# Tuning an antibody Fv against ThiS

The target was bacterial ThiS, a small sulfur-carrier protein of thiamine biosynthesis. The site covered its last strand and C-terminal tail, a neighboring hydrophobic loop and strand, and a nearby helix.

Target sequence: MIKVNGRDREWEEYLTVELLLKKCKYTFPLIMVKVSGKYIPKEKYKDTLIMDGDDVQVIHSIAGG

Starting Fv: VH: EVQLVESGGGLVQPDGSLRLSCAVSGYSVSGYDPWNWIRQAPGKGLEWVASVYDNGGTSYNPSVKGRITISRDDSKNTFYLQMNSLRAEDTAVYYCARIKVTEDGFAFDVWGQGTLVTVSS VL: DIQLTQSPSSLSASVGDRVTITCRASQSVTPLGVNFLNWYQQKPGKAPKLLIYAASNLQSGVPSRFSGSGSGTDFTLTISSLQPEDFATYYCQQFLYLPFTFGQGTKVEIK

All structures and binding changes here were predicted by a computational model, not observed. H: and L: mark the binder's heavy and light chains, numbered sequentially rather than by an antibody scheme; unprefixed residues belong to ThiS. Each round modified the best design so far, called the parent.

## Round 1

H:aspartate 33 to alanine in CDR-H1 was paired with L:phenylalanine 95 to leucine in CDR-L3. The aspartate had no lasting target contact, while the phenylalanine rested against Leu30. Compared with the parent, the pair produced equivalent predicted binding and was not kept. The alanine stayed clear of ThiS and the leucine still reached Leu30, suggesting that this contact needed no ring.

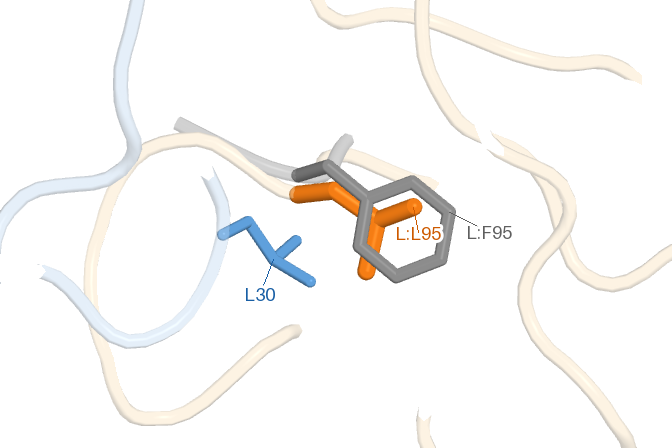
L:phenylalanine 95 (gray) to leucine (orange), beside the target's Leu30 (blue). Dashes in these pictures mark polar contacts in a single prediction; the description keeps to bonds found in a majority of the models.

## Round 2

H:Tyr53, in CDR-H2, lay against Pro29. H:tyrosine 53 to isoleucine gave a worse predicted binder. Isoleucine only grazed Pro29, although H:Asp54 gained packing against Lys42. Aromatic faces stack well on proline, and the shorter, branched side chain probably could not cover it.

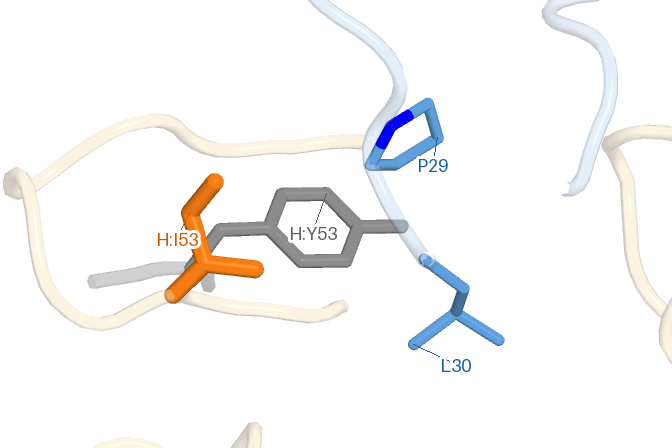
H:tyrosine 53 to isoleucine, with Pro29 and Leu30.

## Round 3

Two CDR-L3 substitutions came together: L:leucine 98 to phenylalanine and L:phenylalanine 100 to tyrosine. L:Leu98 touched Ala63 and hydrogen-bonded to Ile62, backbone to backbone; L:Phe100 met Leu30. The pair kept predicted affinity at about the parent's baseline and was dropped. Those contacts all survived, and the ring at L:98 also reached Gly64, apparently to little benefit.

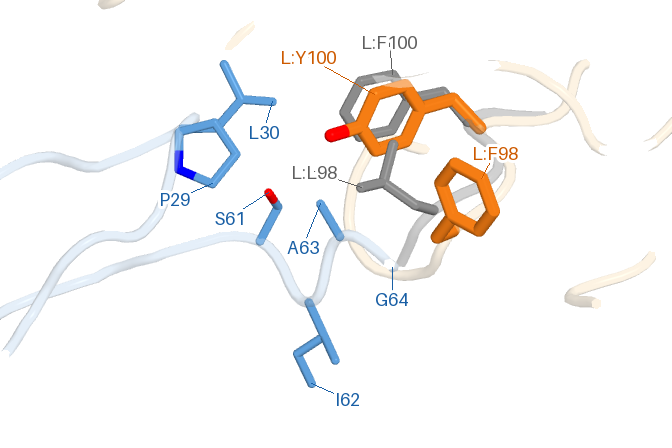
L:leucine 98 to phenylalanine and L:phenylalanine 100 to tyrosine, with Leu30, Ile62, Ala63 and Gly64.

## Round 4

L:phenylalanine 95 to isoleucine replaced a ring that touched Leu30. Set against the parent, the variant's modelled binding was essentially indistinguishable, so the parent stayed. Isoleucine merely brushed Leu30 and Ser61, which suggested that close packing from this position contributed little.

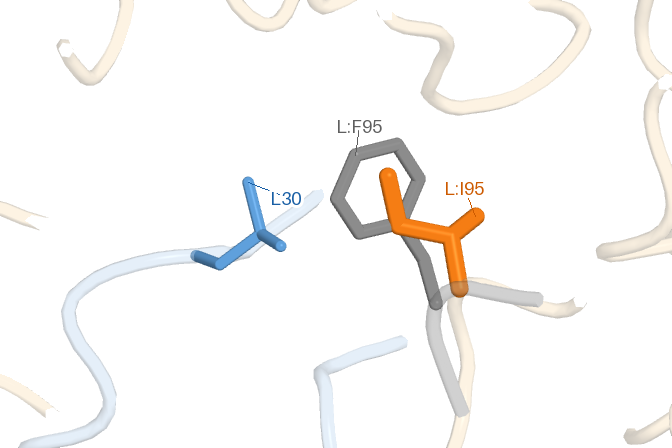
L:phenylalanine 95 to isoleucine, beside Leu30.

## Round 5

L:phenylalanine 36 to asparagine in CDR-L1 accompanied L:phenylalanine 100 to leucine. The first ring covered Ile59 and His60, the second Leu30. With both substitutions in place, the binder was predicted to hold ThiS more loosely. Neither new residue maintained a target contact, and L:Leu96 lost its packing against Ile62. Uncovering hydrophobic surface was the likely cost, though either substitution could have been responsible.

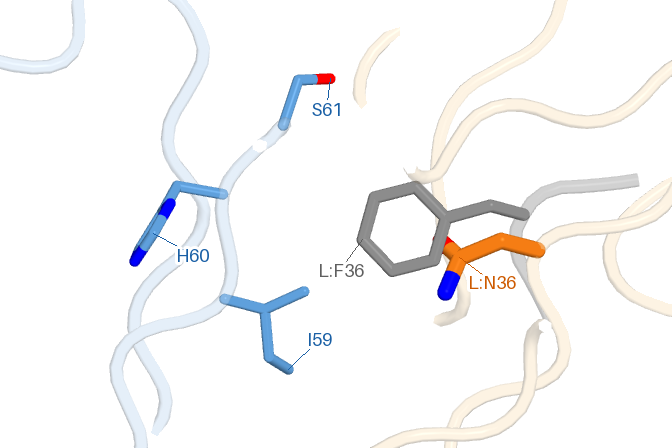
L:phenylalanine 36 to asparagine, with Ile59, His60 and Ser61.

## Round 6

CDR-H1 received H:tyrosine 32 to phenylalanine and H:proline 34 to arginine. The tyrosine leaned on Lys42 and Glu43; the proline just reached Leu30. Relative to the parent, the pair produced looser predicted binding. Phenylalanine preserved the helix contacts, and arginine packed against Leu30 but brought its positive charge close to Lys42. That repulsion may have outweighed added contacts from H:Asp54 to Lys42 and H:Val101 to Tyr39.

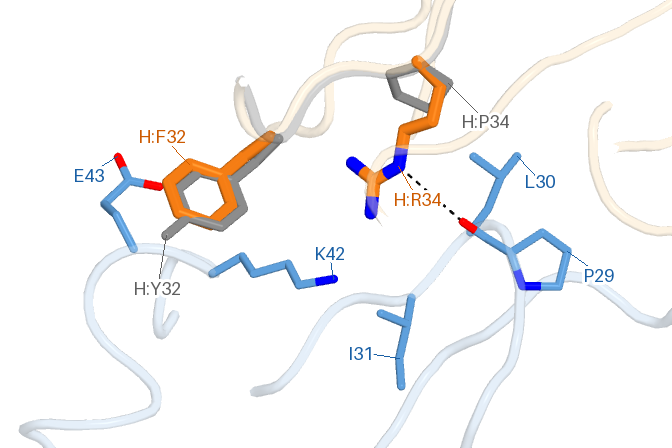
H:tyrosine 32 to phenylalanine and H:proline 34 to arginine, with Leu30, Lys42 and Glu43.

## Round 7

In CDR-H3, H:Asp104 and H:Gly105 both skimmed Met32. H:aspartate 104 to leucine with H:glycine 105 to proline made a worse binder in the model. Leucine found Tyr39, proline made no stable contact, and CDR-L1 gained contacts with Gln57 and Ile59. However, H:Ile99 lost Leu30, H:Glu103 lost Tyr39 and L:Phe36 lost His60. Replacing flexible glycine with rigid proline may have reshaped the loop and shifted the fit.

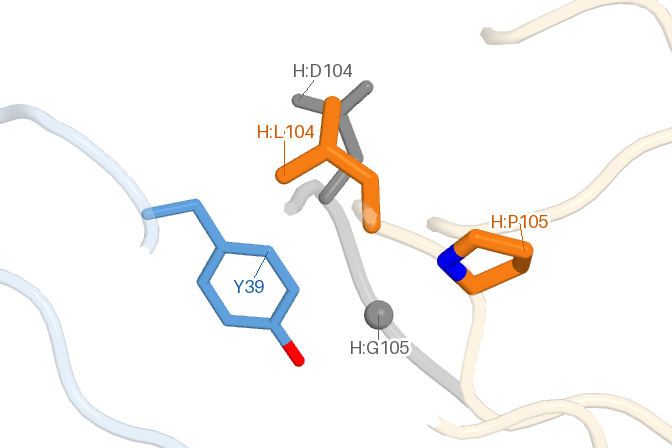
H:aspartate 104 to leucine and H:glycine 105 to proline near Tyr39, with the old binder overlaid on the new pose.

## Round 8

This round combined H:tyrosine 32 to asparagine, H:phenylalanine 106 to leucine and L:leucine 96 to tyrosine. The old residues contacted, respectively, Lys42 and Glu43; Leu30, Ile31 and Met32; and Ile62. Together the substitutions left predicted affinity near baseline and were not carried forward.

H:Leu106 retained only Leu30, but H:Asn32 still touched Lys42 and hydrogen-bonded to Glu43, while L:Tyr96 preserved both packing and backbone bonding to Ile62. CDR-H2 also gained contacts along Phe28 to Leu30, so gains and losses may have cancelled.

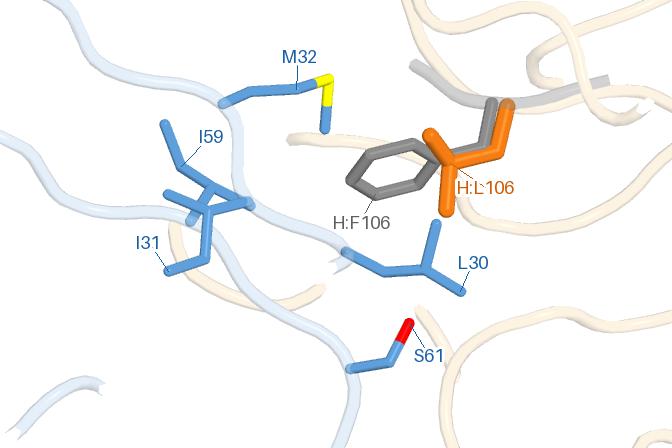
H:phenylalanine 106 to leucine, with Leu30, Ile31 and Met32.

## Round 9

The substitutions were H:glutamate 103 to arginine, L:phenylalanine 36 to histidine and L:tyrosine 97 to glutamine. H:Glu103 had a backbone hydrogen bond to Lys34 and touched Tyr39, L:Phe36 covered Ile59 and His60, and L:Tyr97 met Ile62. Against the parent, predicted binding was far inferior. The model could not place this variant reliably, leaving no contacts to interpret. Arginine near Lys34 was one plausible but unisolated problem.

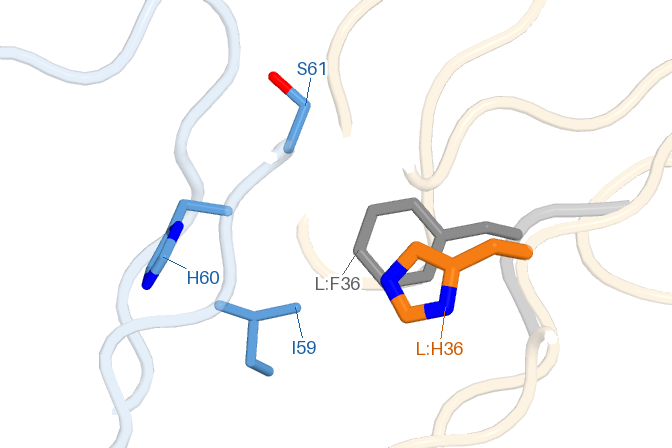
L:phenylalanine 36 to histidine near Ile59 and His60, with the variant overlaid on the parent's pose.

## Round 10

H:isoleucine 99 to valine in CDR-H3 joined L:tyrosine 97 to lysine. The isoleucine sat against Leu30, the tyrosine against Ile62. With both in place, the binder was predicted to bind more tightly, and it became the parent.

Valine scarcely reached Leu30, and lysine lay against Gly64. Elsewhere, H:Tyr53 gained Phe28, H:Asn55 gained Pro29 and L:Leu32 gained Asn5. The benefit may have come from this broader fit, but neither substitution could be credited alone.

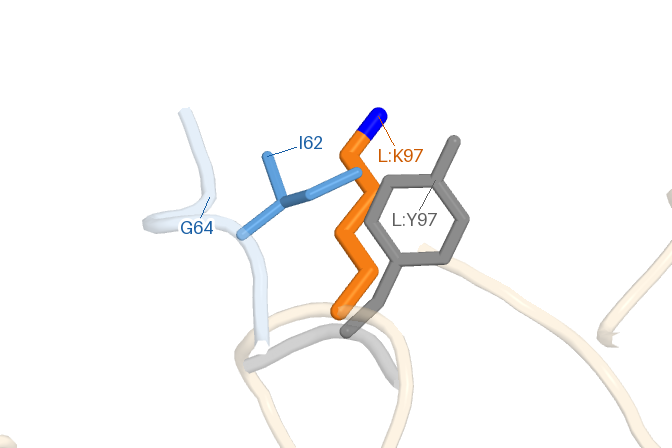
L:tyrosine 97 to lysine, with Ile62 and Gly64.

## Round 11

H:valine 99 to isoleucine came with L:proline 31 to glutamine in CDR-L1 and L:phenylalanine 95 to leucine. The valine grazed Leu30 and the proline had no persistent contact, while the phenylalanine touched Leu30 and made a backbone hydrogen bond to Ser61. Compared with the parent, the trio produced tighter predicted binding and was carried forward.

H:Ile99 restored packing against Leu30, L:Gln31 hydrogen-bonded to the His60 backbone, and H:Glu103 regained its bond to Lys34. L:Leu95 kept the Ser61 bond but gave up Leu30. Since that leucine had seemed neutral in round 1, the other two substitutions were likelier contributors.

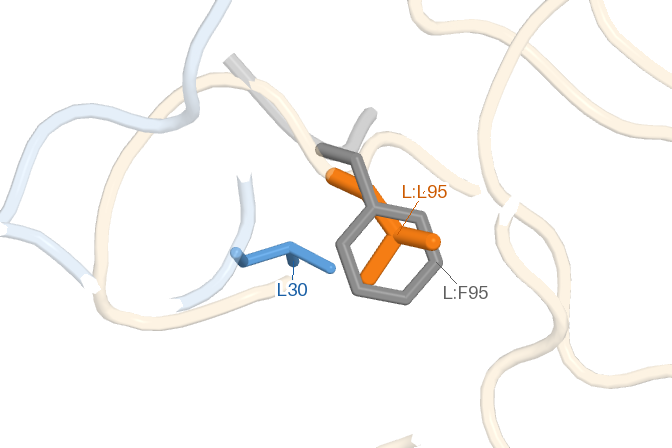
L:phenylalanine 95 to leucine, near Leu30.

## Round 12

H:tyrosine 53 to arginine, H:phenylalanine 106 to histidine and L:leucine 96 to phenylalanine were tried together. H:Tyr53 covered Phe28 and Pro29, H:Phe106 spanned Leu30 to Met32, and L:Leu96 touched Ile62 and paired with its backbone. The result was a far worse predicted binder.

Arginine lost Phe28. Histidine hydrogen-bonded to the Leu30 backbone but lost Ile31, and L:Phe96 traded the Ile62 bond for one to His60. Contacts from H:Asn55, H:Glu103 and L:Leu32 also disappeared. Polar side chains over the hydrophobic patch and disrupted backbone pairing could both have contributed.

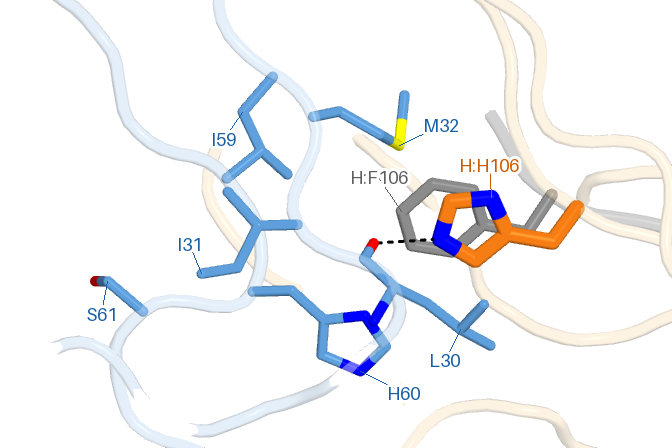
H:phenylalanine 106 to histidine, with Leu30, Ile31, Met32 and Ile59.

## Round 13

H:Val101, in CDR-H3, lightly touched Leu30, Ile31 and Tyr39. With the parent as baseline, H:valine 101 to alanine lowered predicted affinity. Alanine brushed only Tyr39, and CDR-H2 lost packing from H:Tyr53 to Phe28, H:Asp54 to Lys42 and H:Asn55 to Pro29. Despite its modest contacts, valine apparently filled space that helped seat the heavy chain.

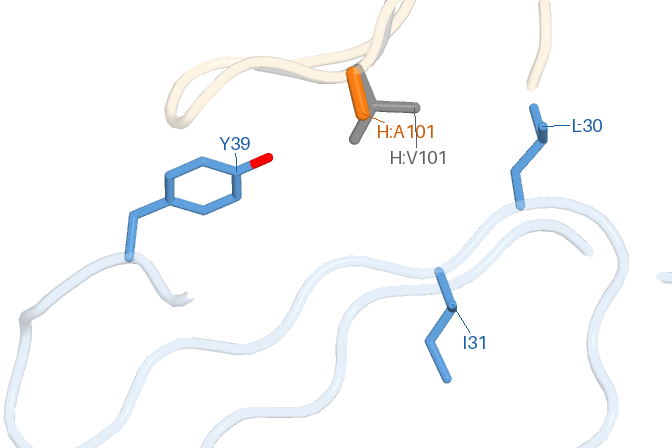
H:valine 101 to alanine, with Leu30, Ile31 and Tyr39.

## Round 14

H:proline 34 to tyrosine and H:isoleucine 99 to phenylalanine enlarged two residues that both met Leu30. Set against the parent, the variant's computed binding was far inferior. Both rings reached Leu30, and tyrosine added hydrogen bonds to Lys42 and the Pro29 backbone. Yet H:Tyr53 lost Phe28, H:Asn55 lost Pro29 and H:Glu103 lost Lys34. The extra bulk probably crowded Leu30 and displaced the surrounding loops.

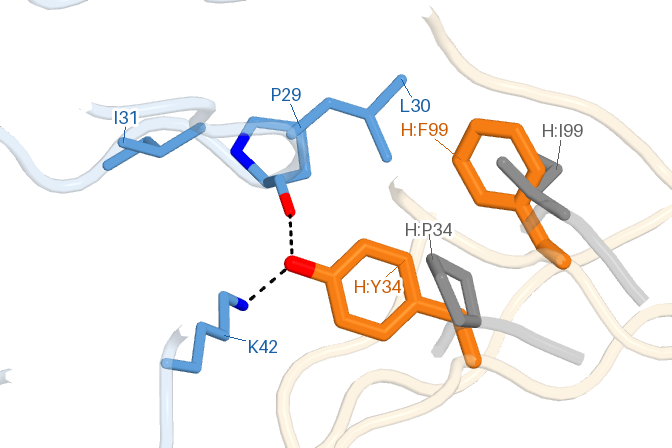
H:proline 34 to tyrosine and H:isoleucine 99 to phenylalanine, with Pro29, Leu30 and Lys42.

## Round 15

H:glutamate 103 to aspartate was combined with L:glutamine 31 to leucine. The glutamate engaged Lys34 and Tyr39; the glutamine bonded to the His60 backbone. With these substitutions, the binder was expected to bind more loosely than the parent. Aspartate preserved both contacts, whereas leucine, whose side chain cannot hydrogen-bond, only skimmed Ile59 and His60. The missing bond was the likelier cause, though it was not tested alone.

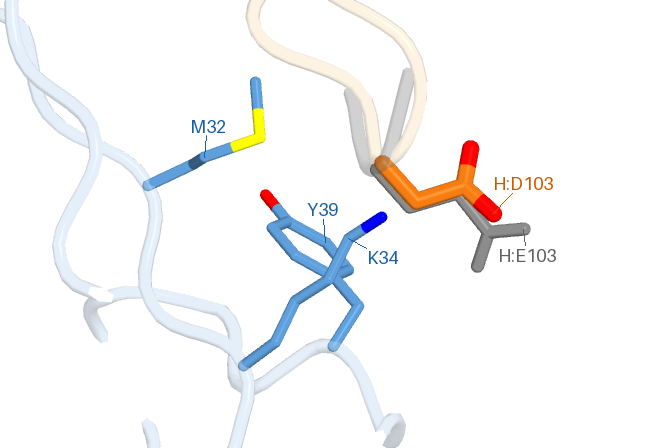
H:glutamate 103 to aspartate, with Met32, Lys34 and Tyr39.

## Round 16

L:phenylalanine 36 to leucine replaced the ring lying over Ile59 and His60. Compared with the parent, it produced tighter predicted binding and was kept. Leucine held on to Ile59 but released His60, and H:Phe106 now reached Ile59 too. A smaller hydrophobic side chain probably made room for that ring while still covering Ile59, which the polar asparagine of round 5 had not done.

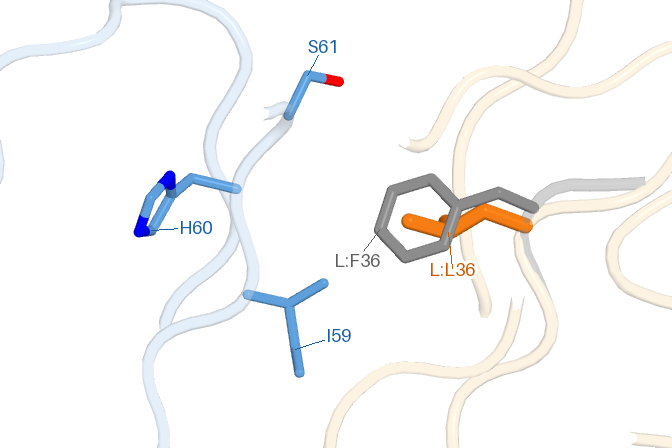
L:phenylalanine 36 to leucine, with Ile59, His60 and Ser61.

## Round 17

L:valine 34 to alanine in CDR-L1 came with L:leucine 98 to phenylalanine and L:phenylalanine 100 to histidine. The old residues touched, respectively, Met32 and Ile59; Phe28 and Ala63, plus the Ile62 backbone; and Leu30 and Ser61. The combination gave a worse predicted binder.

Alanine lost Met32, histidine made only glancing contact, and L:Phe98 shifted to Ser61 while keeping the Ile62 bond. CDR-H2 contacts and the L:Leu32 bond to Gln57 were also lost. Phenylalanine at L:98 had been tolerated in round 3, so thinner hydrophobic packing at the other two positions seemed the likelier explanation.

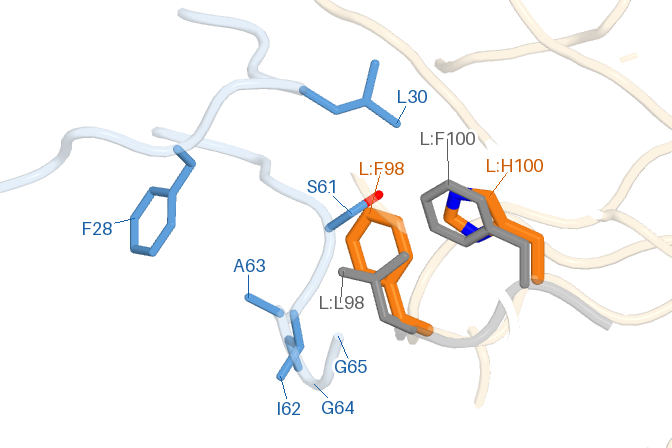
L:valine 34 to alanine was also in this variant, shown here for L:leucine 98 to phenylalanine and L:phenylalanine 100 to histidine, with Phe28, Leu30, Ser61 and Ile62.

## What ThiS wanted from a binder

The best design came from round 16 and was predicted to bind far better than the start, with a confidently modelled interface. Its heavy chain was unchanged, while its light chain carried L:Gln31, L:Leu36, L:Leu95 and L:Lys97.

Final Fv: VH: EVQLVESGGGLVQPDGSLRLSCAVSGYSVSGYDPWNWIRQAPGKGLEWVASVYDNGGTSYNPSVKGRITISRDDSKNTFYLQMNSLRAEDTAVYYCARIKVTEDGFAFDVWGQGTLVTVSS VL: DIQLTQSPSSLSASVGDRVTITCRASQSVTQLGVNLLNWYQQKPGKAPKLLIYAASNLQSGVPSRFSGSGSGTDFTLTISSLQPEDFATYYCQQLLKLPFTFGQGTKVEIK

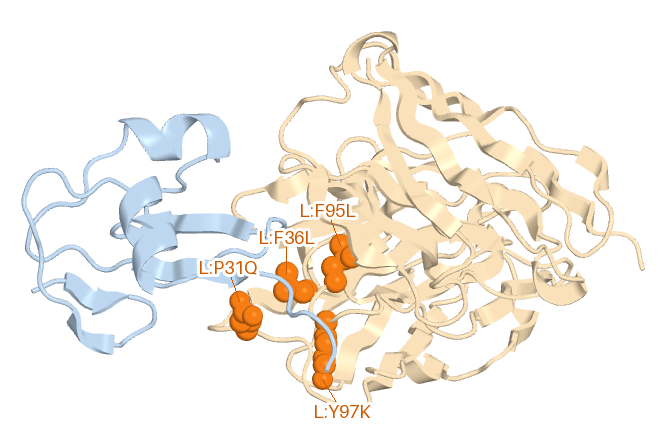
The final complex, with ThiS in pale blue, the binder in pale orange and side chains differing from the start as orange spheres.

The predictions favored well-fitted hydrophobic side chains over the patch formed by Leu30, Met32 and Ile59. H:Pro34, H:Ile99, H:Phe106 and L:Phe100 surrounded Leu30, while L:Val34 and L:Leu36 covered Ile59. Single substitutions supported leucine over phenylalanine at L:36, tyrosine over isoleucine at H:53 and valine over alanine at H:101. L:95 tolerated each hydrophobic residue tried.

Around that patch, the favored designs paired the backbones of L:96 and L:98 with Ile62, offered L:Gln31 to the His60 backbone, and placed acidic H:Asp54 and H:Glu103 near Lys42 and Lys34, the former in a salt bridge.

On the less certain evidence of combined substitutions, the predictions argued against positive charge near those lysines, paired bulky rings at H:34 and H:99, proline at H:105, and polar replacements over the hydrophobic patch.